Substitutions in a nanobody designed against the DjlA N-terminal domain-containing protein from unclassified Bacteroidota

Target sequence: MNLIKLTSTHYFGFLYLAFAHLTDGIYTREEQLTIWKLIKNWTGSEITKGEFAHVMDEVMEWYKHTMDQEDFEEEVFDIARRINEYVWFDKEKRIESLKNLKTIALADNRYIKNEKIWIKKIAQIWEIDLRALKNILTE

Starting nanobody (VHH): QVQLQESGGGLVEAGGSLRLSCLGSGLFSGFESSGWFRQAPGKEREFVASIYRTARFTNYADSVKGRFTISRDNAKNTVYLQMSSLKPEDTAVYYCAGQDEDGRLVWGQGTQVTVSS

The predicted pose of the binder on its target:
Amino acid sequence: MNLIKLTSTHYFGFLYLAFAHLTDGIYTREEQLTIWKLIKNWTGSEITKGEFAHVMDEVMEWYKHTMDQEDFEEEVFDIARRINEYVWFDKEKRIESLKNLKTIALADNRYIKNEKIWIKKIAQIWEIDLRALKNILTE
Amino acid sequence: QVQLQESGGGLVEAGGSLRLSCLGSGLFSGFESSGWFRQAPGKEREFVASIYRTARFTNYADSVKGRFTISRDNAKNTVYLQMSSLKPEDTAVYYCAGQDEDGRLVWGQGTQVTVSS
């Protein structure tokens, strides 16, 4: 057993998982496939399906460790801040990732109330202006 | 290049406690992960504990769960290992490690822990 090498895939995996409506922290095959489709399309790296599955096993362990803690919301926002430190994470990628969060949140055709608030806060962290955010949320 | 320096090792009786420290430069504020490993004479180096940058996640080897606690203090650029209920089989050289900017492991020089019966 070695140190887990946390990567941008881990950070995006956790962030997207937080919006995936997990019941009792159960990570289903359907949720894994949804997150994989979003991550493989834009992370820019040649990640195999097996490598992604391994990353998500590590992410789920992290998620389960934190999901019931009082400061879980701050963990989500701290991860958004860490993601914003990547030089390649430009405005276009920020907007695309906000759209991905919305897509995941609405996968069962309804928002959960806090998800809109979280998307607004993450947009603030990523310095996305109100007009761009309004367009994302009304589509 | 960045270096890690362990301290706090020594001789302690079984059932006792020690606190190890791993001091780095500003590197810990930039590390994605850091942790402790140990190596007994004639054995391979083994994982003990890890702590991560977003820092509400820790991991432990089964042999130390409930007895050892890893923590970090970013203001002091230091990672700690609090060891309690020490056993003779905990005797080893303890190494701290961190993941550098390129994703490679950076190792300290090690500190000896000896647990007498």

The site combined the target's N-terminal loop, M1 to T7, with a mostly helical surface including Y11, E61, W62, H65, an acidic patch (D71, E75, D78), R82 and E85. The nanobody met it with all three CDRs and framework residues F37 and F47. Numbering is sequential along each chain, with no antibody scheme, and all substitutions are in the nanobody. The structures and every effect on binding were computed, and nothing was measured.

With S34V in CDR1 and T54N in CDR2, predicted binding suffered badly relative to the starting design. S34 had only grazed target L3, and T54 target E75. The variant had no reliable pose, and neither substitution can be blamed separately.

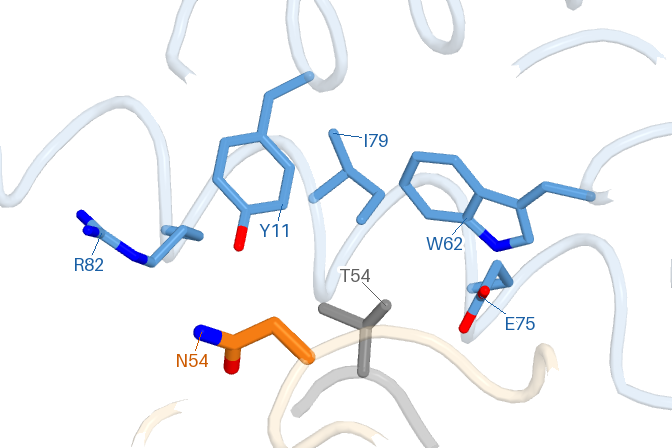
T54N near target Y11, W62, E75, I79 and R82, with the old side chain gray, the new one orange and target residues blue. Each close-up shows one of several predicted models, with close polar atoms joined by dashes; the text follows the consensus of the predictions, so the two can differ.

Carrying E32I in CDR1, the modelled complex appeared far less stable. E32 had packed against and hydrogen-bonded to target Y11 while forming a salt bridge with target R82. Isoleucine can make neither polar interaction, which probably explains why no convincing pose emerged.

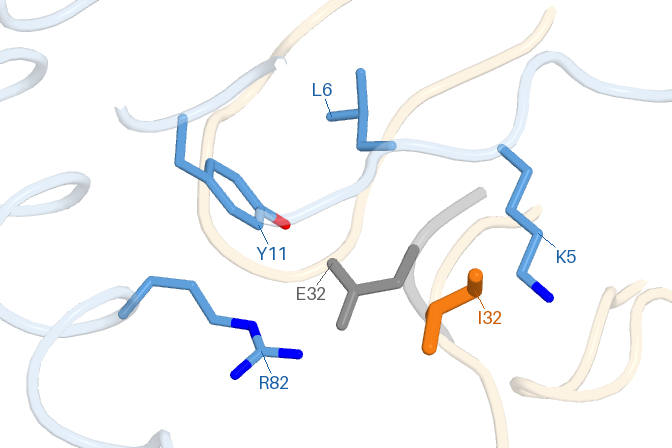
E32I with target K5, L6, Y11 and R82.

R56Y in CDR2 was a probable large impairment in the prediction. R56 had formed salt bridges with target D71, E75 and D78, plus a backbone hydrogen bond to target H65. The variant could not be placed reliably, plausibly because neutral tyrosine cannot offset that cluster of negative charge.

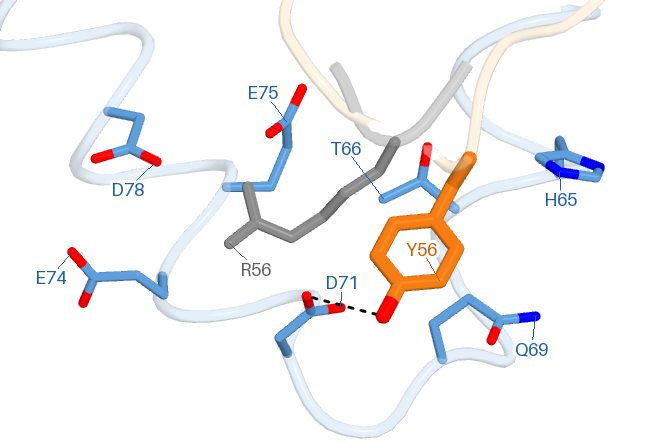
R56Y with target H65, D71, E75 and D78.

G103T in CDR3 was predicted to strengthen binding greatly, and it became the working design. Glycine and threonine both merely brushed target K5, and nanobody R56 stopped packing on target D71, so the contacts do not explain the gain. Threonine may have restrained the loop, but that is a guess.

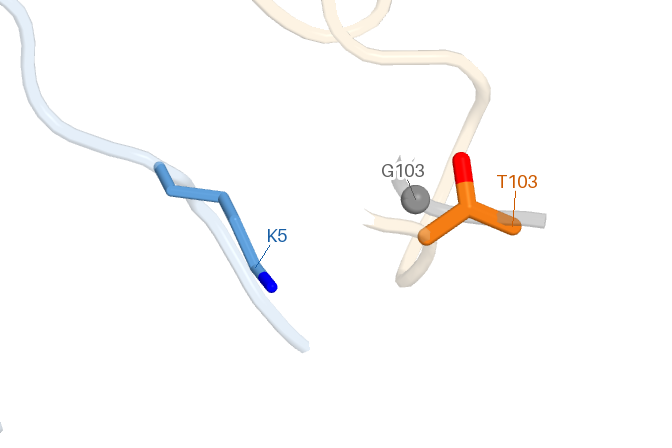
G103T beside target K5.

R53L in CDR2 left the computed hold on the target much looser. R53 had packed against target R82, despite their like charges, and made a salt bridge with target E85. Leucine gave no dependable pose, suggesting that the salt bridge was worth more than relief from the repulsion.

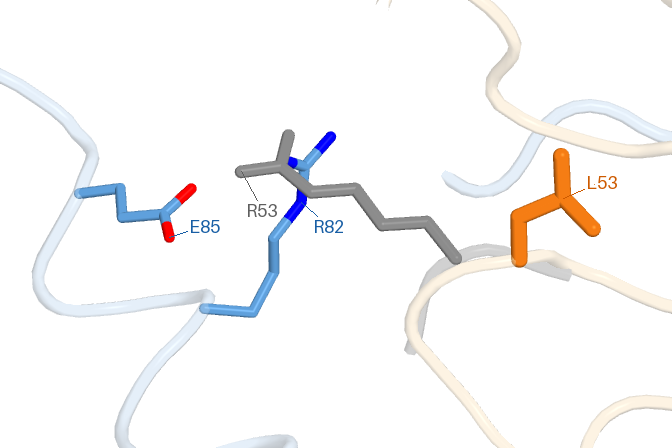
R53L with target R82 and E85.

For G35S in CDR1, predicted binding dropped sharply. G35 had made only glancing contact with target L3, and the serine variant had no trustworthy pose. There may be no room for a side chain here, though the contacts do not show the cause.

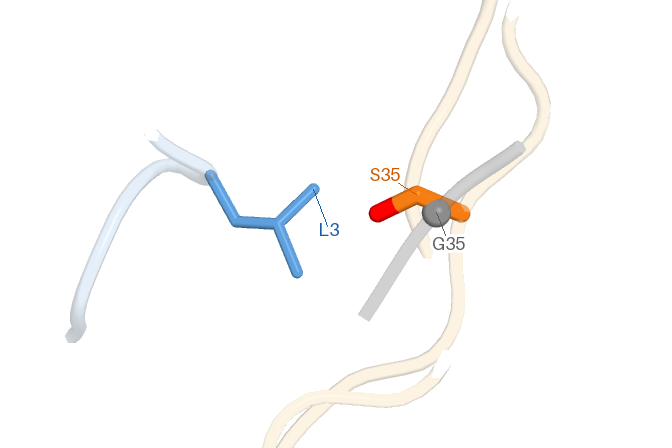
G35S beside target L3.

With S34T/R53W, the modelled complex looked far less stable. Neither new residue kept steady contact with the target, so the salt bridge from position 53 to target E85 was gone. Nanobody E32 lost target Y11 and gained a salt bridge to target K5, while nanobody S33 lost its hydrogen bond to the backbone of target I4. This fits a need for arginine at 53, although S34T may have contributed.

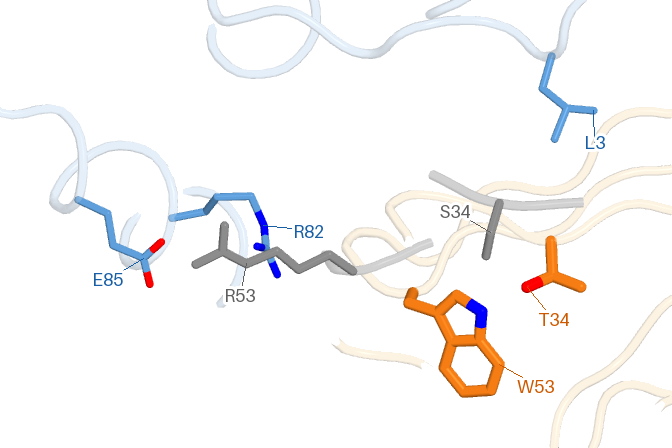
S34T/R53W with target L3, R82 and E85.

S33W in CDR1 came out as a likely severe impairment of modelled binding. The small serine had hydrogen-bonded to the backbone of target I4, and tryptophan yielded no credible pose. Such a close approach to the main chain probably leaves little space for an indole.

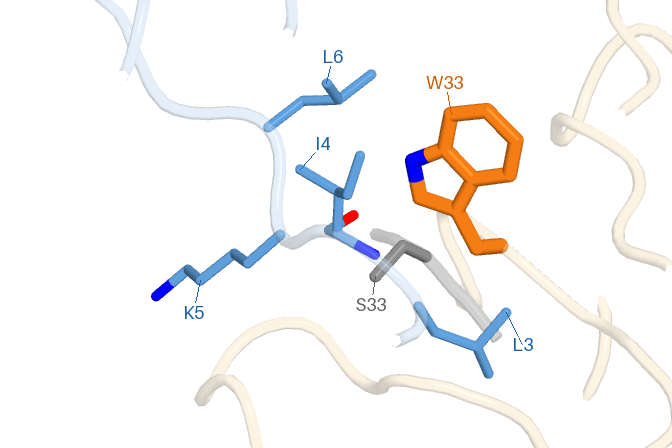
S33W with target L3, I4, K5 and L6.

N59Q in CDR2 was expected to strengthen binding and joined G103T in the working design. Asparagine had made no lasting target contact, whereas glutamine hydrogen-bonded to target E61, presumably because the extra methylene let its amide reach. Nanobody S33 also gained packing on target L3.

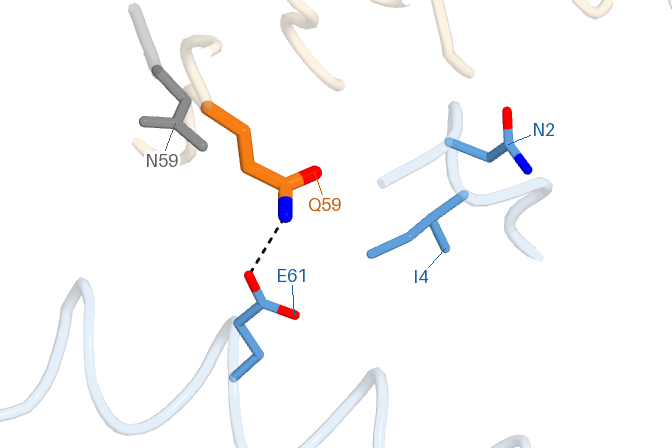
N59Q with target N2, I4 and E61.

F57R in CDR2 loosened the predicted hold considerably. The phenyl ring had nestled among target I4, E61, W62 and H65, but arginine kept only W62. Nanobody R56 lost its salt bridge to target E75, and Q59 its bond to target E61. A flexible, charged chain seems a poor replacement for that broad, flat surface.

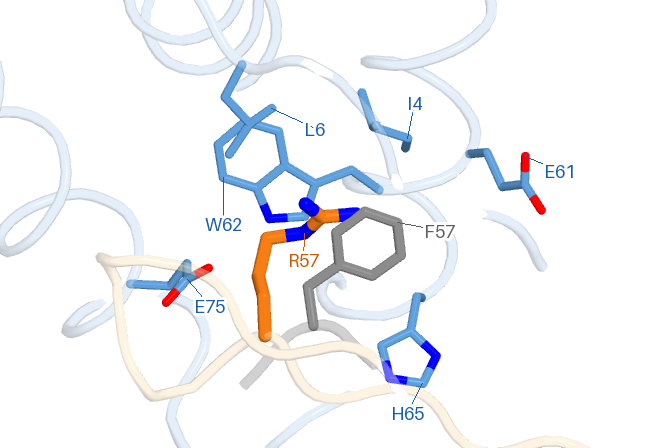
F57R with target I4, E61, W62 and H65.

With F57H, computed binding also suffered heavily. Histidine likewise retained only target W62, and the bond from nanobody Q59 to target E61 disappeared, though nanobody R56 regained packing on target D71. Aromaticity alone was apparently insufficient, with the imidazole probably too small and polar to span the pocket.

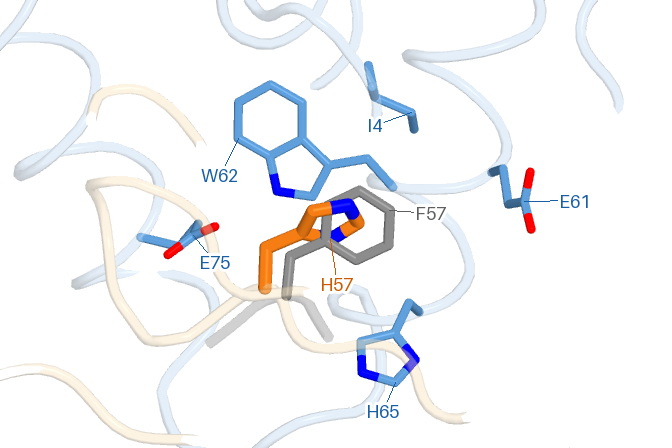
F57H with target I4, E61, W62 and H65.

Carrying R56Y, now on the G103T/N59Q background, the modelled complex appeared less stable than the working design. This time there was a pose to inspect. Tyrosine lay against target D71, E74 and E75, but arginine's salt bridges to D71, E75 and D78 were gone. Packing seemingly did not make up for the charge.

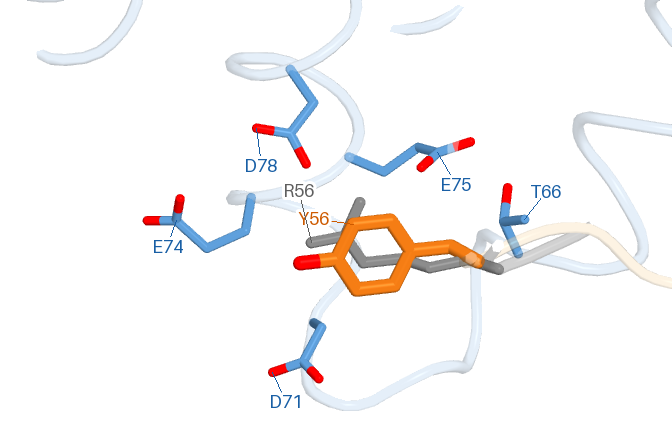
R56Y with target D71, E74, E75 and D78.

Y52L/F57Y, both in CDR2, was a probable improvement in the prediction and was carried forward. Y52 had packed on target L3, I4 and L6 and hydrogen-bonded to the I4 backbone. Leucine gave up L3 and that bond, kept I4 and L6, and reached target W62. Y57 preserved the phenylalanine's packing on target I4, E61, W62 and H65. Elsewhere, nanobody E32, Q99 and E101 gained packing on target L6, L3 and T7 respectively, while nanobody Q59 lost its bond to target E61. Better hydrophobic fit around W62 is a plausible reason, but neither substitution was tested alone.

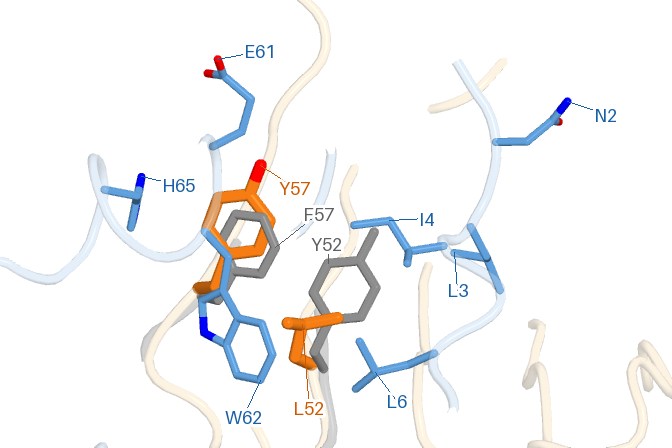
Y52L/F57Y with target L3, I4, L6, E61, W62 and H65.

R56M was predicted to weaken binding against this new working design. Methionine spread across target T66, Q69, D71, F72 and E75 but could form no salt bridges, and nanobody L52 lost its packing on target I4. As with tyrosine, length without charge appeared to be an incomplete substitute.

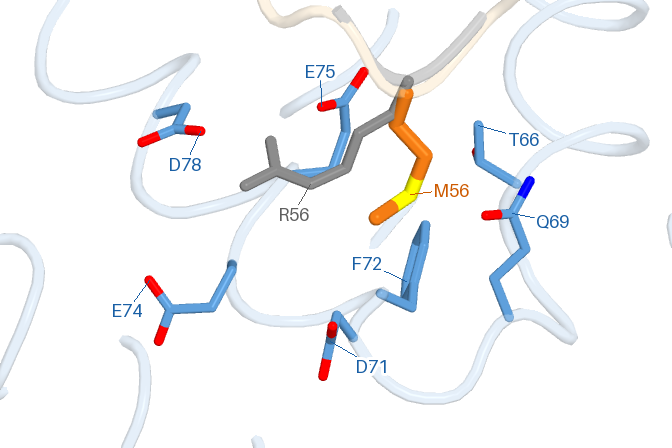
R56M with target T66, Q69, D71, F72, E75 and D78.

T54R left the modelled grip far looser. In the working design, T54 by now packed on and hydrogen-bonded to target E75. Arginine instead made a salt bridge to target E85 and sat against the like-charged target R82, which nanobody R53 no longer packed on. Nanobody E32 and L52 lost packing on target Y11 and W62 respectively. A second arginine probably competed for the space R53 had used.

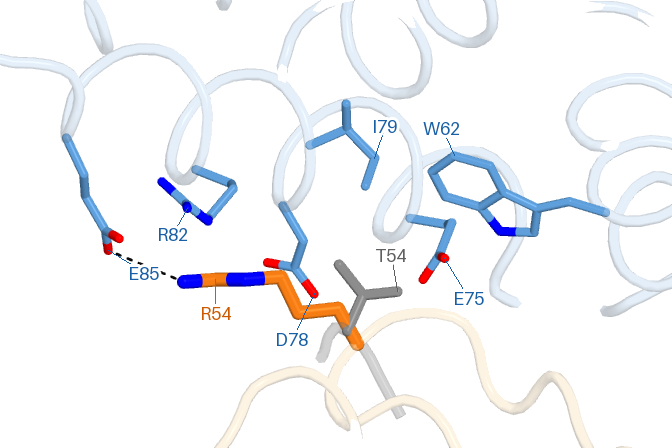
T54R with target W62, E75, R82 and E85.

With R56G, predicted binding fell steeply. Glycine made no consistent target contact, giving up both the salt bridges and the packing at the acidic patch. Nanobody E32, L52 and R53 also lost packing on target L6, W62 and R82 respectively, while nanobody S50 picked up target L3 and I4. The binder seems to have shifted without this anchor.

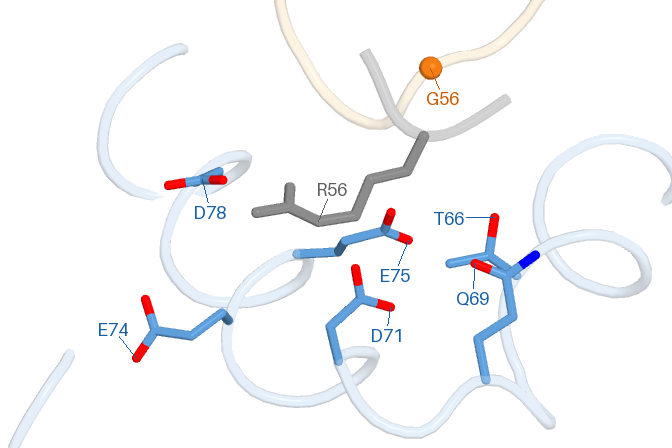
R56G with target D71, E74, E75 and D78.

Carrying Y57L, the computed complex appeared much less stable. Leucine kept target I4 and W62 but missed E61 and H65, and nanobody E32, L52 and R53 lost the same packing as with R56G. Hydrophobicity apparently was not enough without the reach of the ring.

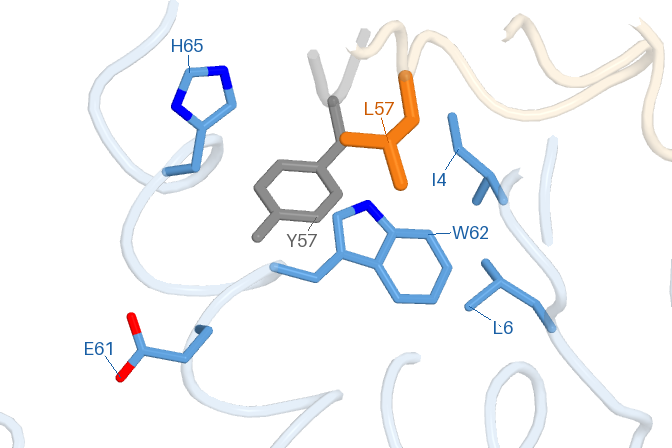
Y57L with target I4, E61, W62 and H65.

S33L/Y57I was a probable major impairment in the prediction. It removed both the serine hydroxyl at the backbone of target I4 and the ring lying among target I4, E61, W62 and H65, and no reliable pose was found. Other substitutions at each position had fared badly alone, so either or both could be responsible.

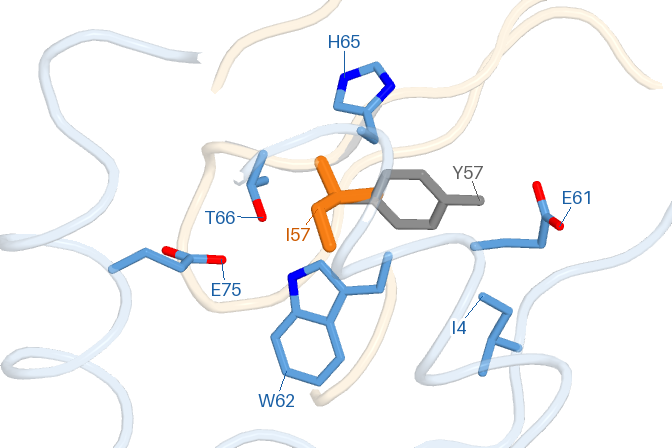
Y57I, laid onto the working design's pose, with target I4, E61, W62 and H65.

The best design overall was Y52L/F57Y/N59Q/G103T, with a confidently modelled interface and predicted binding far better than the start.

Its sequence: QVQLQESGGGLVEAGGSLRLSCLGSGLFSGFESSGWFRQAPGKEREFVASILRTARYTQYADSVKGRFTISRDNAKNTVYLQMSSLKPEDTAVYYCAGQDEDTRLVWGQGTQVTVSS

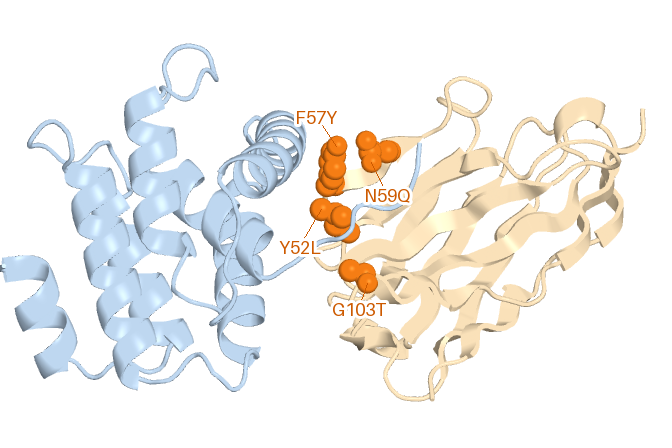
The whole final complex, with the target pale blue, the nanobody pale orange and side chains that differ from the start as orange spheres.

For this target, the predictions favor a hydrophobic center flanked by matched charges. The center wants a six-membered aromatic ring, phenylalanine or tyrosine, at nanobody position 57 against target I4, E61, W62 and H65. Leucine at 52 suited the neighboring target I4, L6 and W62, at least alongside Y57. Around it, the favored nanobody residues are arginine at 56 for target D71, E75 and D78, arginine at 53 for target E85, and glutamate at 32 for target Y11 and R82. Small hydroxyl side chains fit at 33, against the target I4 backbone, and at 54, against target E75.

Glutamine at 59 and threonine at 103 were also favored, ending up against target M1 and K5, though the original hydrogen bond from Q59 did not persist and the gain at 103 remains unexplained. Nanobody E101, never varied, finished with a salt bridge to target R82 and hydrogen bonds to target Y86 and the S8 backbone. The predictions argue against neutralizing 32, 53 or 56, adding bulk at 33 or 35, putting arginine at 54, or replacing the ring at 57 with a smaller, aliphatic or charged side chain.